The target is an Archease domain-containing protein from Actinomycetes: MSRGHRSLGHTADIVLQAWAPSRDECLAEAVIALVESFADTSGRRAEWSRAADLPAGTDQDTLLAALDEVIFILDTEGAVPVSVRTERTPGGLRLDLGLVALDKVQLTGTPPKAITLHGLRFGRIDSGWSCEVIVDI

The starting design is a 69-residue minibinder: NEERIRELEEELAIIAKELWAIRQSIYAIYKDSPGSPAGIREIERLWREYDELLAVNKAIYAERERLLQ

This is the structural model for those sequences.
Amino acid sequence: MSRGHRSLGHTADIVLQAWAPSRDECLAEAVIALVESFADTSGRRAEWSRAADLPAGTDQDTLLAALDEVIFILDTEGAVPVSVRTERTPGGLRLDLGLVALDKVQLTGTPPKAITLHGLRFGRIDSGWSCEVIVDI
Amino acid sequence: NEERIRELEEELAIIAKELWAIRQSIYAIYKDSPGSPAGIREIERLWREYDELLAVNKAIYAERERLLQ
């Protein structure tokens, strides 16, 4: 066999970590961590808002749904959240996302494509709540 | 013209539902068949469909934005 080589496509990953005293605060921190991994939103105020109703599920399901909603808004509207509010609902959890157009913020990294399910963690720790997320860019 | 913008918004809503459904299918395969070769191939196929449909979505979105100026 003669010598040869090749390259196959692959996806770069980043790791996000967030923590807070409560579950819903930690979820909000994770949303902001995702945005700030690729954009500097310092000093930006929300220009409009979007509500997202997250279905009931495990804590990991809720975290996945929240972060995937952010990616979906980025894809379909070219916008990112700069503020997050949460409200418990009979069907689960509602996010109120304050948005700004991506073209009005400074990109500092590669925008995300997907959330990787392996290694996804969201749970109680001694001082509150924490999560760790691997993002496919 | 308001009627054209409304038509584009209706198209965007339909496409957004399809894009969302593709994302949910991808995550379901991750949950049901983590790491399987058949699952990986299906996920790659679904991402190609997603990217193609997203390109259509972005073109319609840009036309709507142009009309709103």

The site centres on a helical stretch of the target, where acidic Asp61, Asp68, Glu69, Asp75 and Glu77 mingle with Leu64, Ile71, Phe72 and Thr76. Beside it lie the target's strand residues Lys113, Ala114 and Ile115 and its loop residue Leu117.

At the outset, the binder's first helix meets this surface with Leu19, Trp20, Arg23, Tyr27, Tyr30 and Lys31, and its second with Trp47, Tyr50, Leu54 and Tyr61. Each variant is made from the incumbent, the best design so far, and compared with it. All structures here are predicted, and the binding outcomes are computed from them rather than measured.

Can you tell me whether Y27F makes this a weaker binder?

Result: Yes, a far weaker binder in the prediction. On the binder's first helix, Tyr27 rests against target Leu64, Asp68 and Leu117, and hydrogen-bonds to Asp68 and the backbone of Ile115. Phenylalanine keeps the ring and lacks only the hydroxyl, yet the variant cannot be placed reliably on the target. The hydroxyl's bonds therefore seem to secure this pose.

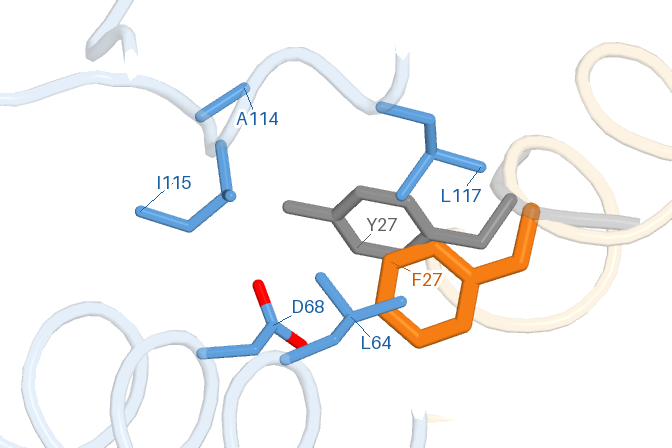
Y27F laid onto the incumbent's pose, with the old side chain gray, the new one orange and target Leu64, Asp68, Ala114, Ile115 and Leu117 blue. Each close-up shows one of several predicted models, with close polar atoms joined by dashes; the text follows the consensus of the predictions, so the two can differ.

Is there any binding benefit from L19D/Y27H/N57S?

Result: Neither benefit nor harm is predicted, and the incumbent stays. The binder does sit differently. Its residue 19 leaves target Phe72 to hydrogen-bond with Thr110, its His27 bonds to the side chain and backbone of target Asp75, and its Ser57 grazes target Thr110. A tie in another pose does not show that histidine can do tyrosine's job.

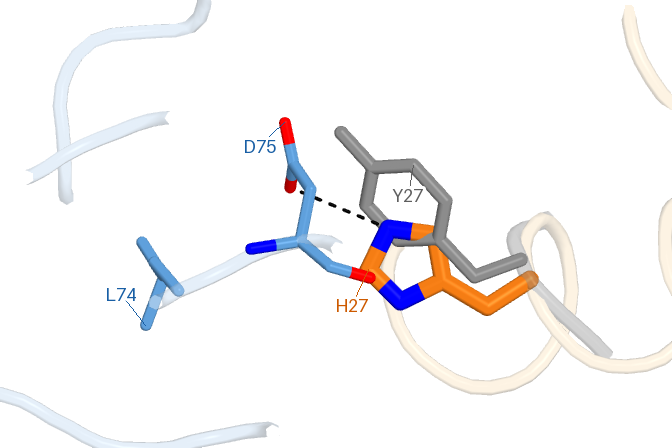
Y27H with target Leu74 and Asp75, the old binder laid onto the variant's pose.

Does Y61M strengthen or weaken the complex?

Result: It strengthens the modelled complex, and this variant becomes the incumbent. On the binder's second helix, Tyr61 lies against target Glu77, whereas methionine reaches Thr76 as well. A flexible side chain may fit this edge better. The gain comes even though binder Leu19 slips off target Phe72 and binder Glu65 approaches the like-charged target Asp103.

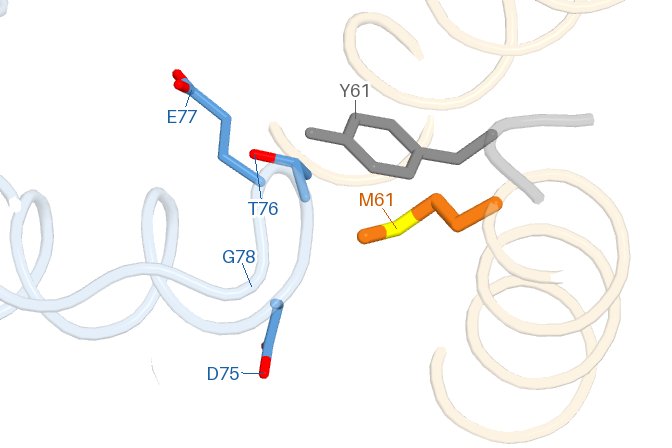
Y61M with target Asp75, Thr76, Glu77 and Gly78.

Would you say R23Y/K31Y/M61I makes a weaker binder?

Result: Yes, predicted binding is much weaker, and no trustworthy pose emerges. In the incumbent, Arg23 forms salt bridges with target Asp68 and Asp75, touches Ile71 and hydrogen-bonds to the Lys113 backbone. Binder Lys31 only brushes the target, while Met61 lies on target Thr76 and Glu77. Losing the arginine's charge is a plausible cause, but this variant cannot separate the substitutions.

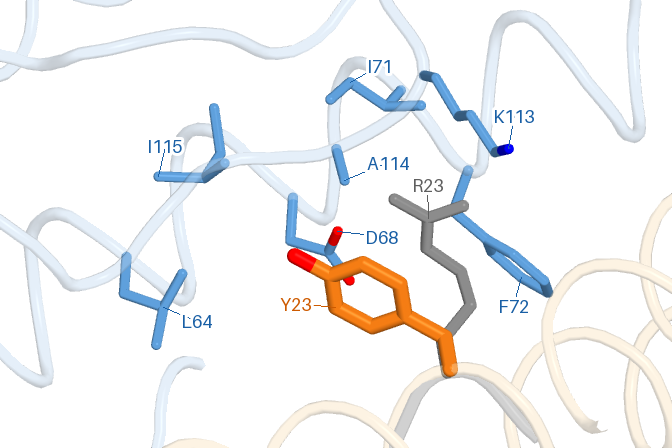
R23Y laid onto the incumbent's pose, with target residues including Asp68, Ile71 and Lys113.

Does Y50H bring any binding benefit?

Result: None; it is a predicted liability. Tyr50, on the binder's second helix, hydrogen-bonds to target Asp75, which the shorter histidine scarcely reaches. Binder Arg23 and Trp47 also lose their hold on target Lys113, although Arg23 gains contact with target Phe72. Tyrosine's reach may help to seat its neighbours too.

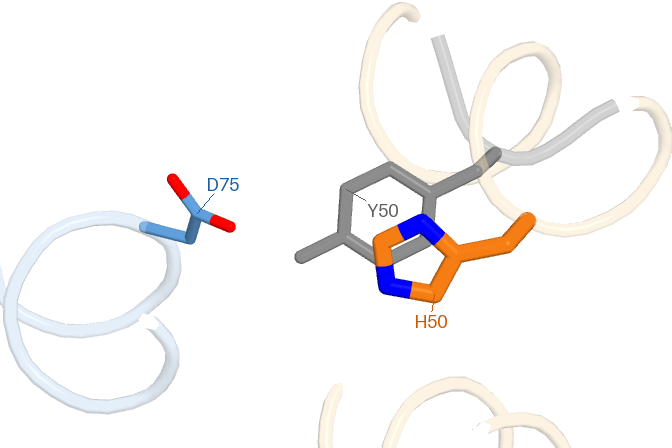
Y50H with target Asp75.

Is the complex stronger or weaker with W20R?

Result: Stronger, by computation, and Arg20 joins Met61 in the incumbent. The binder's first-helix Trp20 leans on target Phe72. Arginine preserves that contact and adds a salt bridge to target Glu69, as suits a long side chain with a charged tip. Binder Glu65 is also no longer close to target Asp103, so either electrostatic change could contribute.

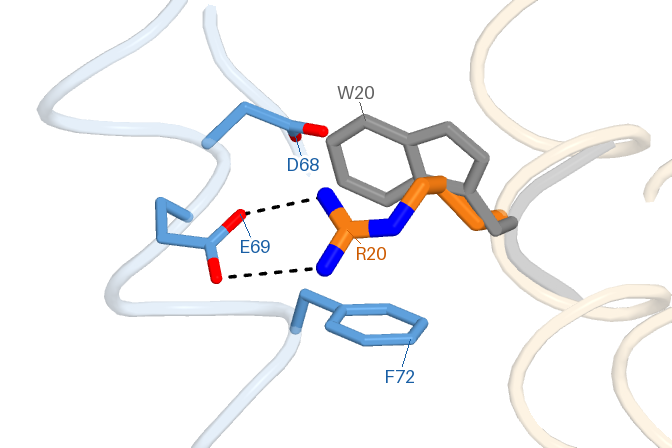
W20R with target Asp68, Glu69 and Phe72.

Might K58R make this a weaker binder?

Result: Not weaker, just about equivalent in the prediction, so Lys58 stays. This second-helix lysine hardly meets target Asp75, while arginine forms a salt bridge with it. That carboxylate already pairs with binder Arg23 and Tyr50, which may leave little for another partner to add.

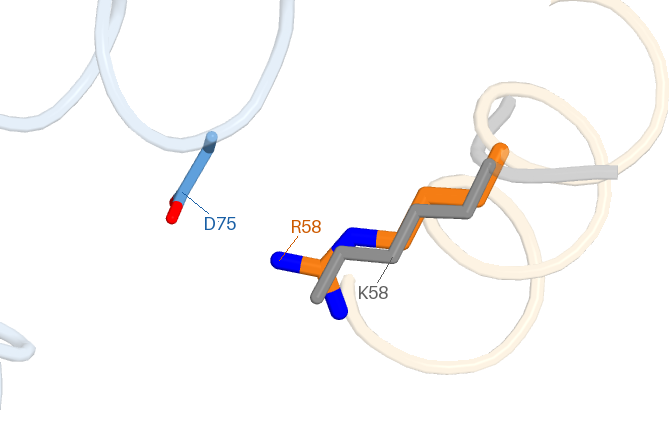
K58R with target Asp75.

Any binding benefit from R23T?

Result: None; it is a severe predicted liability. Short, neutral threonine only skims target Asp68, giving up arginine's salt bridges to Asp68 and Asp75, its packing against Ile71 and its bond to the Lys113 backbone. Packing also lapses between binder Tyr27 and target Ile115, and between binder Trp47 and target Lys113. This lone substitution suggests that position 23 needs length and positive charge.

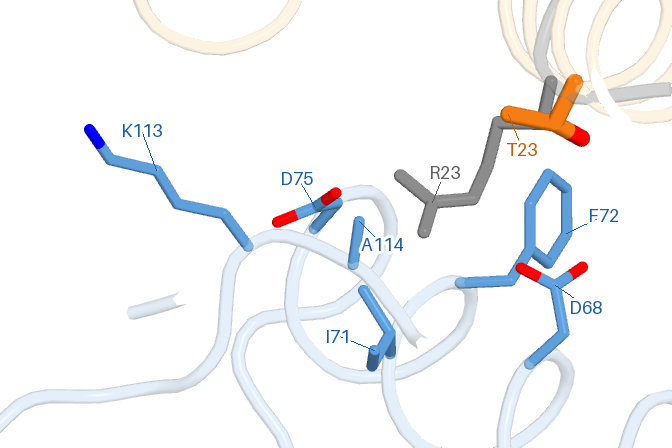
R23T with target residues including Asp68, Ile71, Asp75 and Lys113.

Does R20H strengthen or weaken the complex?

Result: It weakens the predicted complex. Histidine still lies against target Phe72 but, being shorter and mostly uncharged, makes no salt bridge to Glu69. Binder Glu65 also returns to the vicinity of target Asp103. The cost could reflect lost attraction, renewed repulsion or both.

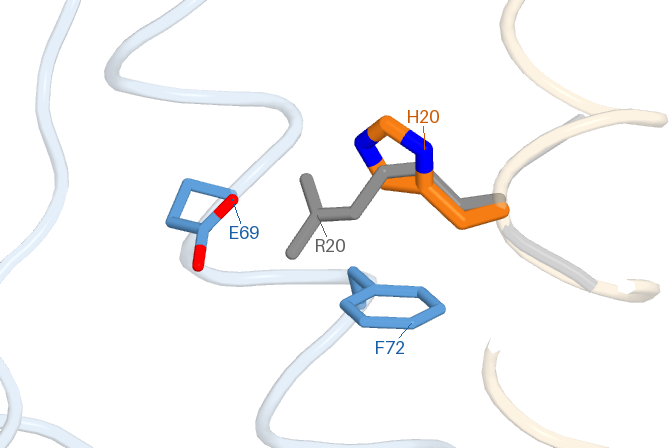
R20H with target Glu69 and Phe72.

Can you tell whether Y30A/N57H/M61F makes a weaker binder?

Result: Not weaker; it is predicted to be stronger, in fact, and all three substitutions pass into the incumbent. Binder Ala30 still touches target Leu117, so that contact needs no large ring. On the binder's second helix, His57 settles against target Thr76, which asparagine only grazes, and Phe61 takes over methionine's contact with target Glu77. Closer packing at position 57 is a possible explanation, but no single substitution can claim the credit.

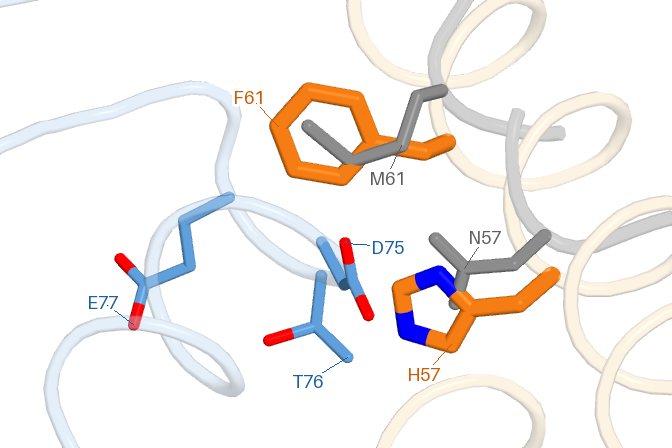
N57H/M61F with target Asp75, Thr76 and Glu77.

Does binding benefit from L19F?

Result: No, it is a computed liability. The binder's Leu19 makes only glancing contact with target Phe72 and Thr76, and phenylalanine presses against both. Binder Arg23 and Tyr50 gain packing too, while binder Ala30 parts from target Leu117. These contacts do not clearly explain the decline, and they caution against equating more contact with a better design.

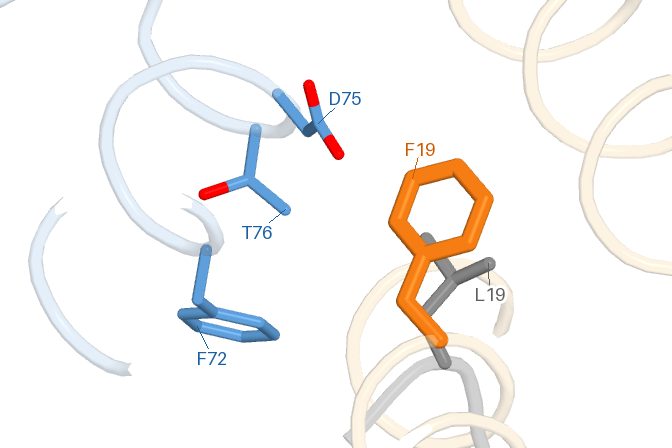
L19F with target Phe72, Asp75 and Thr76.

On the present incumbent, does R20H strengthen or weaken the complex?

Result: It does neither in the prediction, and Arg20 stays. Again histidine keeps target Phe72 and loses the salt bridge to Glu69, but now binder Glu65 makes no new approach to target Asp103. The worth of arginine here apparently depends on the rest of the binder, and the salt bridge alone cannot account for both outcomes.

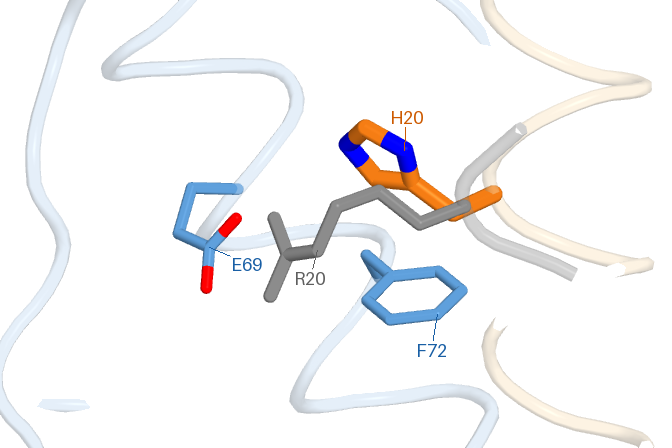
R20H with target Glu69 and Phe72.

Would A13S/D32E/K58Q make this a weaker binder?

Result: Not weaker, just comparable as modelled, and the incumbent stands. Binder positions 13 and 32 have no lasting contact with the target before or after, and Gln58 skims target Asp75 as lysine does. Binder Tyr27 loses its packing against target Leu117 at no evident cost.

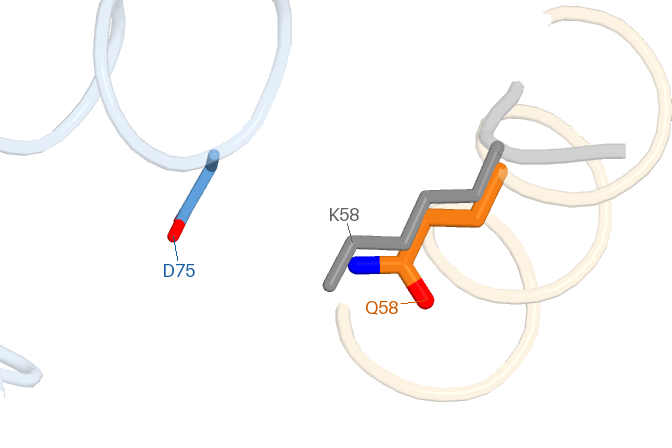
K58Q with target Asp75.

Is any binding benefit to be had from L19A/Y27L/A30V?

Result: None; predicted binding falls sharply. Binder Leu27 retains only target Leu64, losing tyrosine's hydrogen bonds and its packing against Asp68, Ile115 and Leu117. Binder Ala19 just brushes target Phe72, and Val30 keeps target Leu117. Extra packing by binder Arg23, Lys31 and Tyr50 does not compensate. Given Y27F, the missing tyrosine is the likeliest cause, though the other substitutions may share the blame.

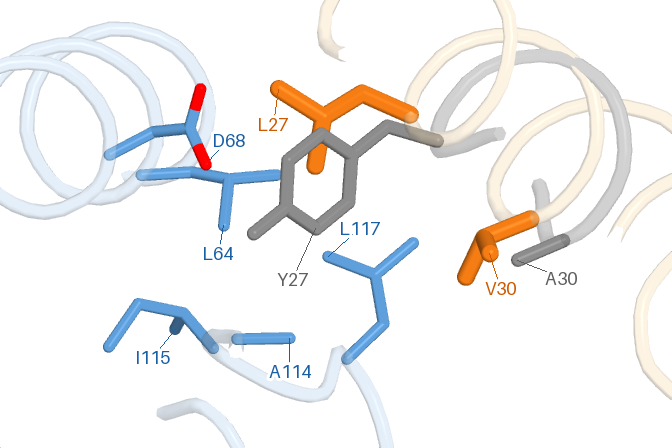
Y27L/A30V with target Leu64, Asp68, Ala114, Ile115 and Leu117.

Does I40E make the complex stronger or weaker?

Result: Neither, by computation, and Ile40 stays. Neither isoleucine nor glutamate keeps contact with the target from this spot on the binder's second helix, which probably explains why a new charge matters so little.

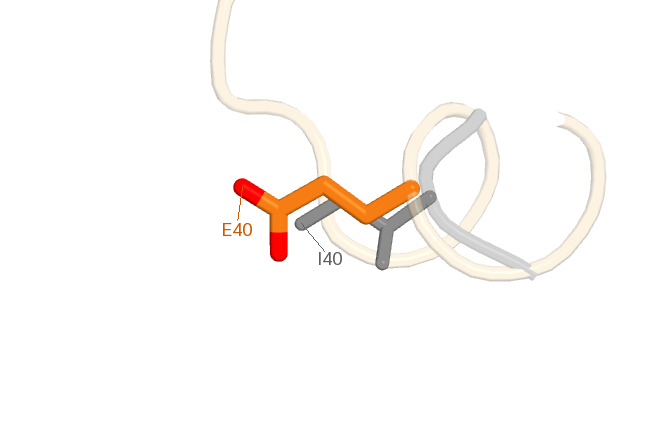
I40E, with no target residue near enough to be drawn.

Do you expect L54F to make a weaker binder?

Result: Not weaker, just equivalent in predicted binding, so Leu54 stays. Both side chains rest against target Asp75 from the second helix, and the variant adds a contact between binder Ala16 and target Thr76. There seems to be room for the ring but no reward for it.

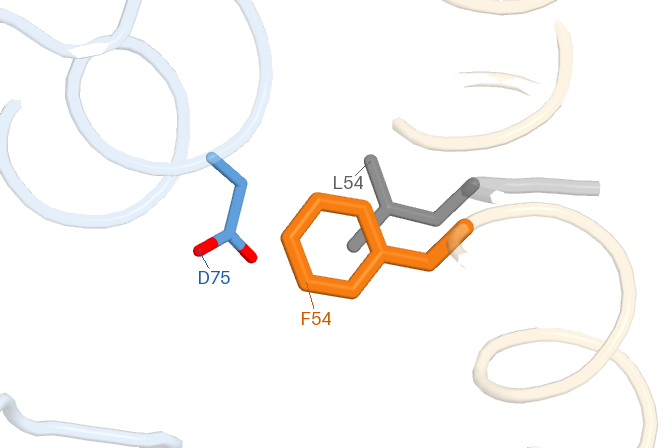
L54F with target Asp75.

The best design overall carries W20R/Y30A/N57H/Y61F, has a confidently modelled interface and is predicted to bind far better than the start: NEERIRELEEELAIIAKELRAIRQSIYAIAKDSPGSPAGIREIERLWREYDELLAVHKAIFAERERLLQ

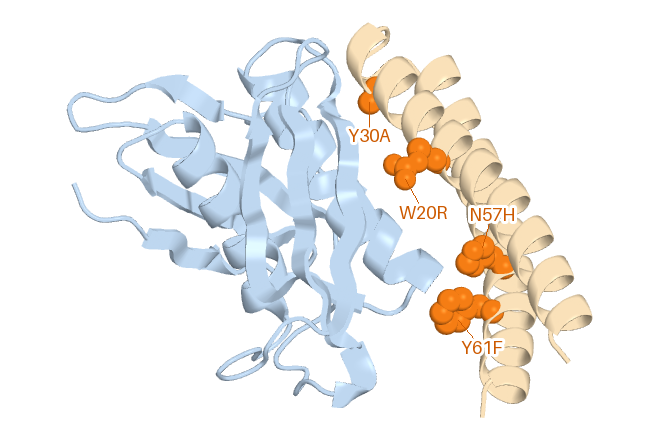
The final complex, with the target pale blue, the binder pale orange and the side chains that differ from the start as orange spheres.

What, then, does this target want from a binder? The predictions favor a core of long side chains that make specific polar bonds. Binder Arg23 spans target Asp68 and Asp75 and reaches the Lys113 backbone, while binder Tyr27 ties target Asp68 to the Ile115 backbone and lays its ring among nonpolar neighbours. Binder Tyr50 offers its hydroxyl to target Asp75. Binder Trp47 on the target's strand and binder Lys31 beside target Asp61 also take part, although neither is tested alone.

Around that core, the predictions favor arginine at binder position 20, next to target Glu69 and Phe72, though its edge over histidine depends on context. They also favor the combination of a small Ala30 with His57 and Phe61, whose rings cover target Thr76 and Glu77.

They disfavor removing the hydroxyl of binder Tyr27, trading Arg23 for a short neutral residue, shortening Tyr50 to histidine and enlarging Leu19 to phenylalanine. Another salt bridge or a bulkier neighbour for the already engaged target Asp75 brings no predicted gain.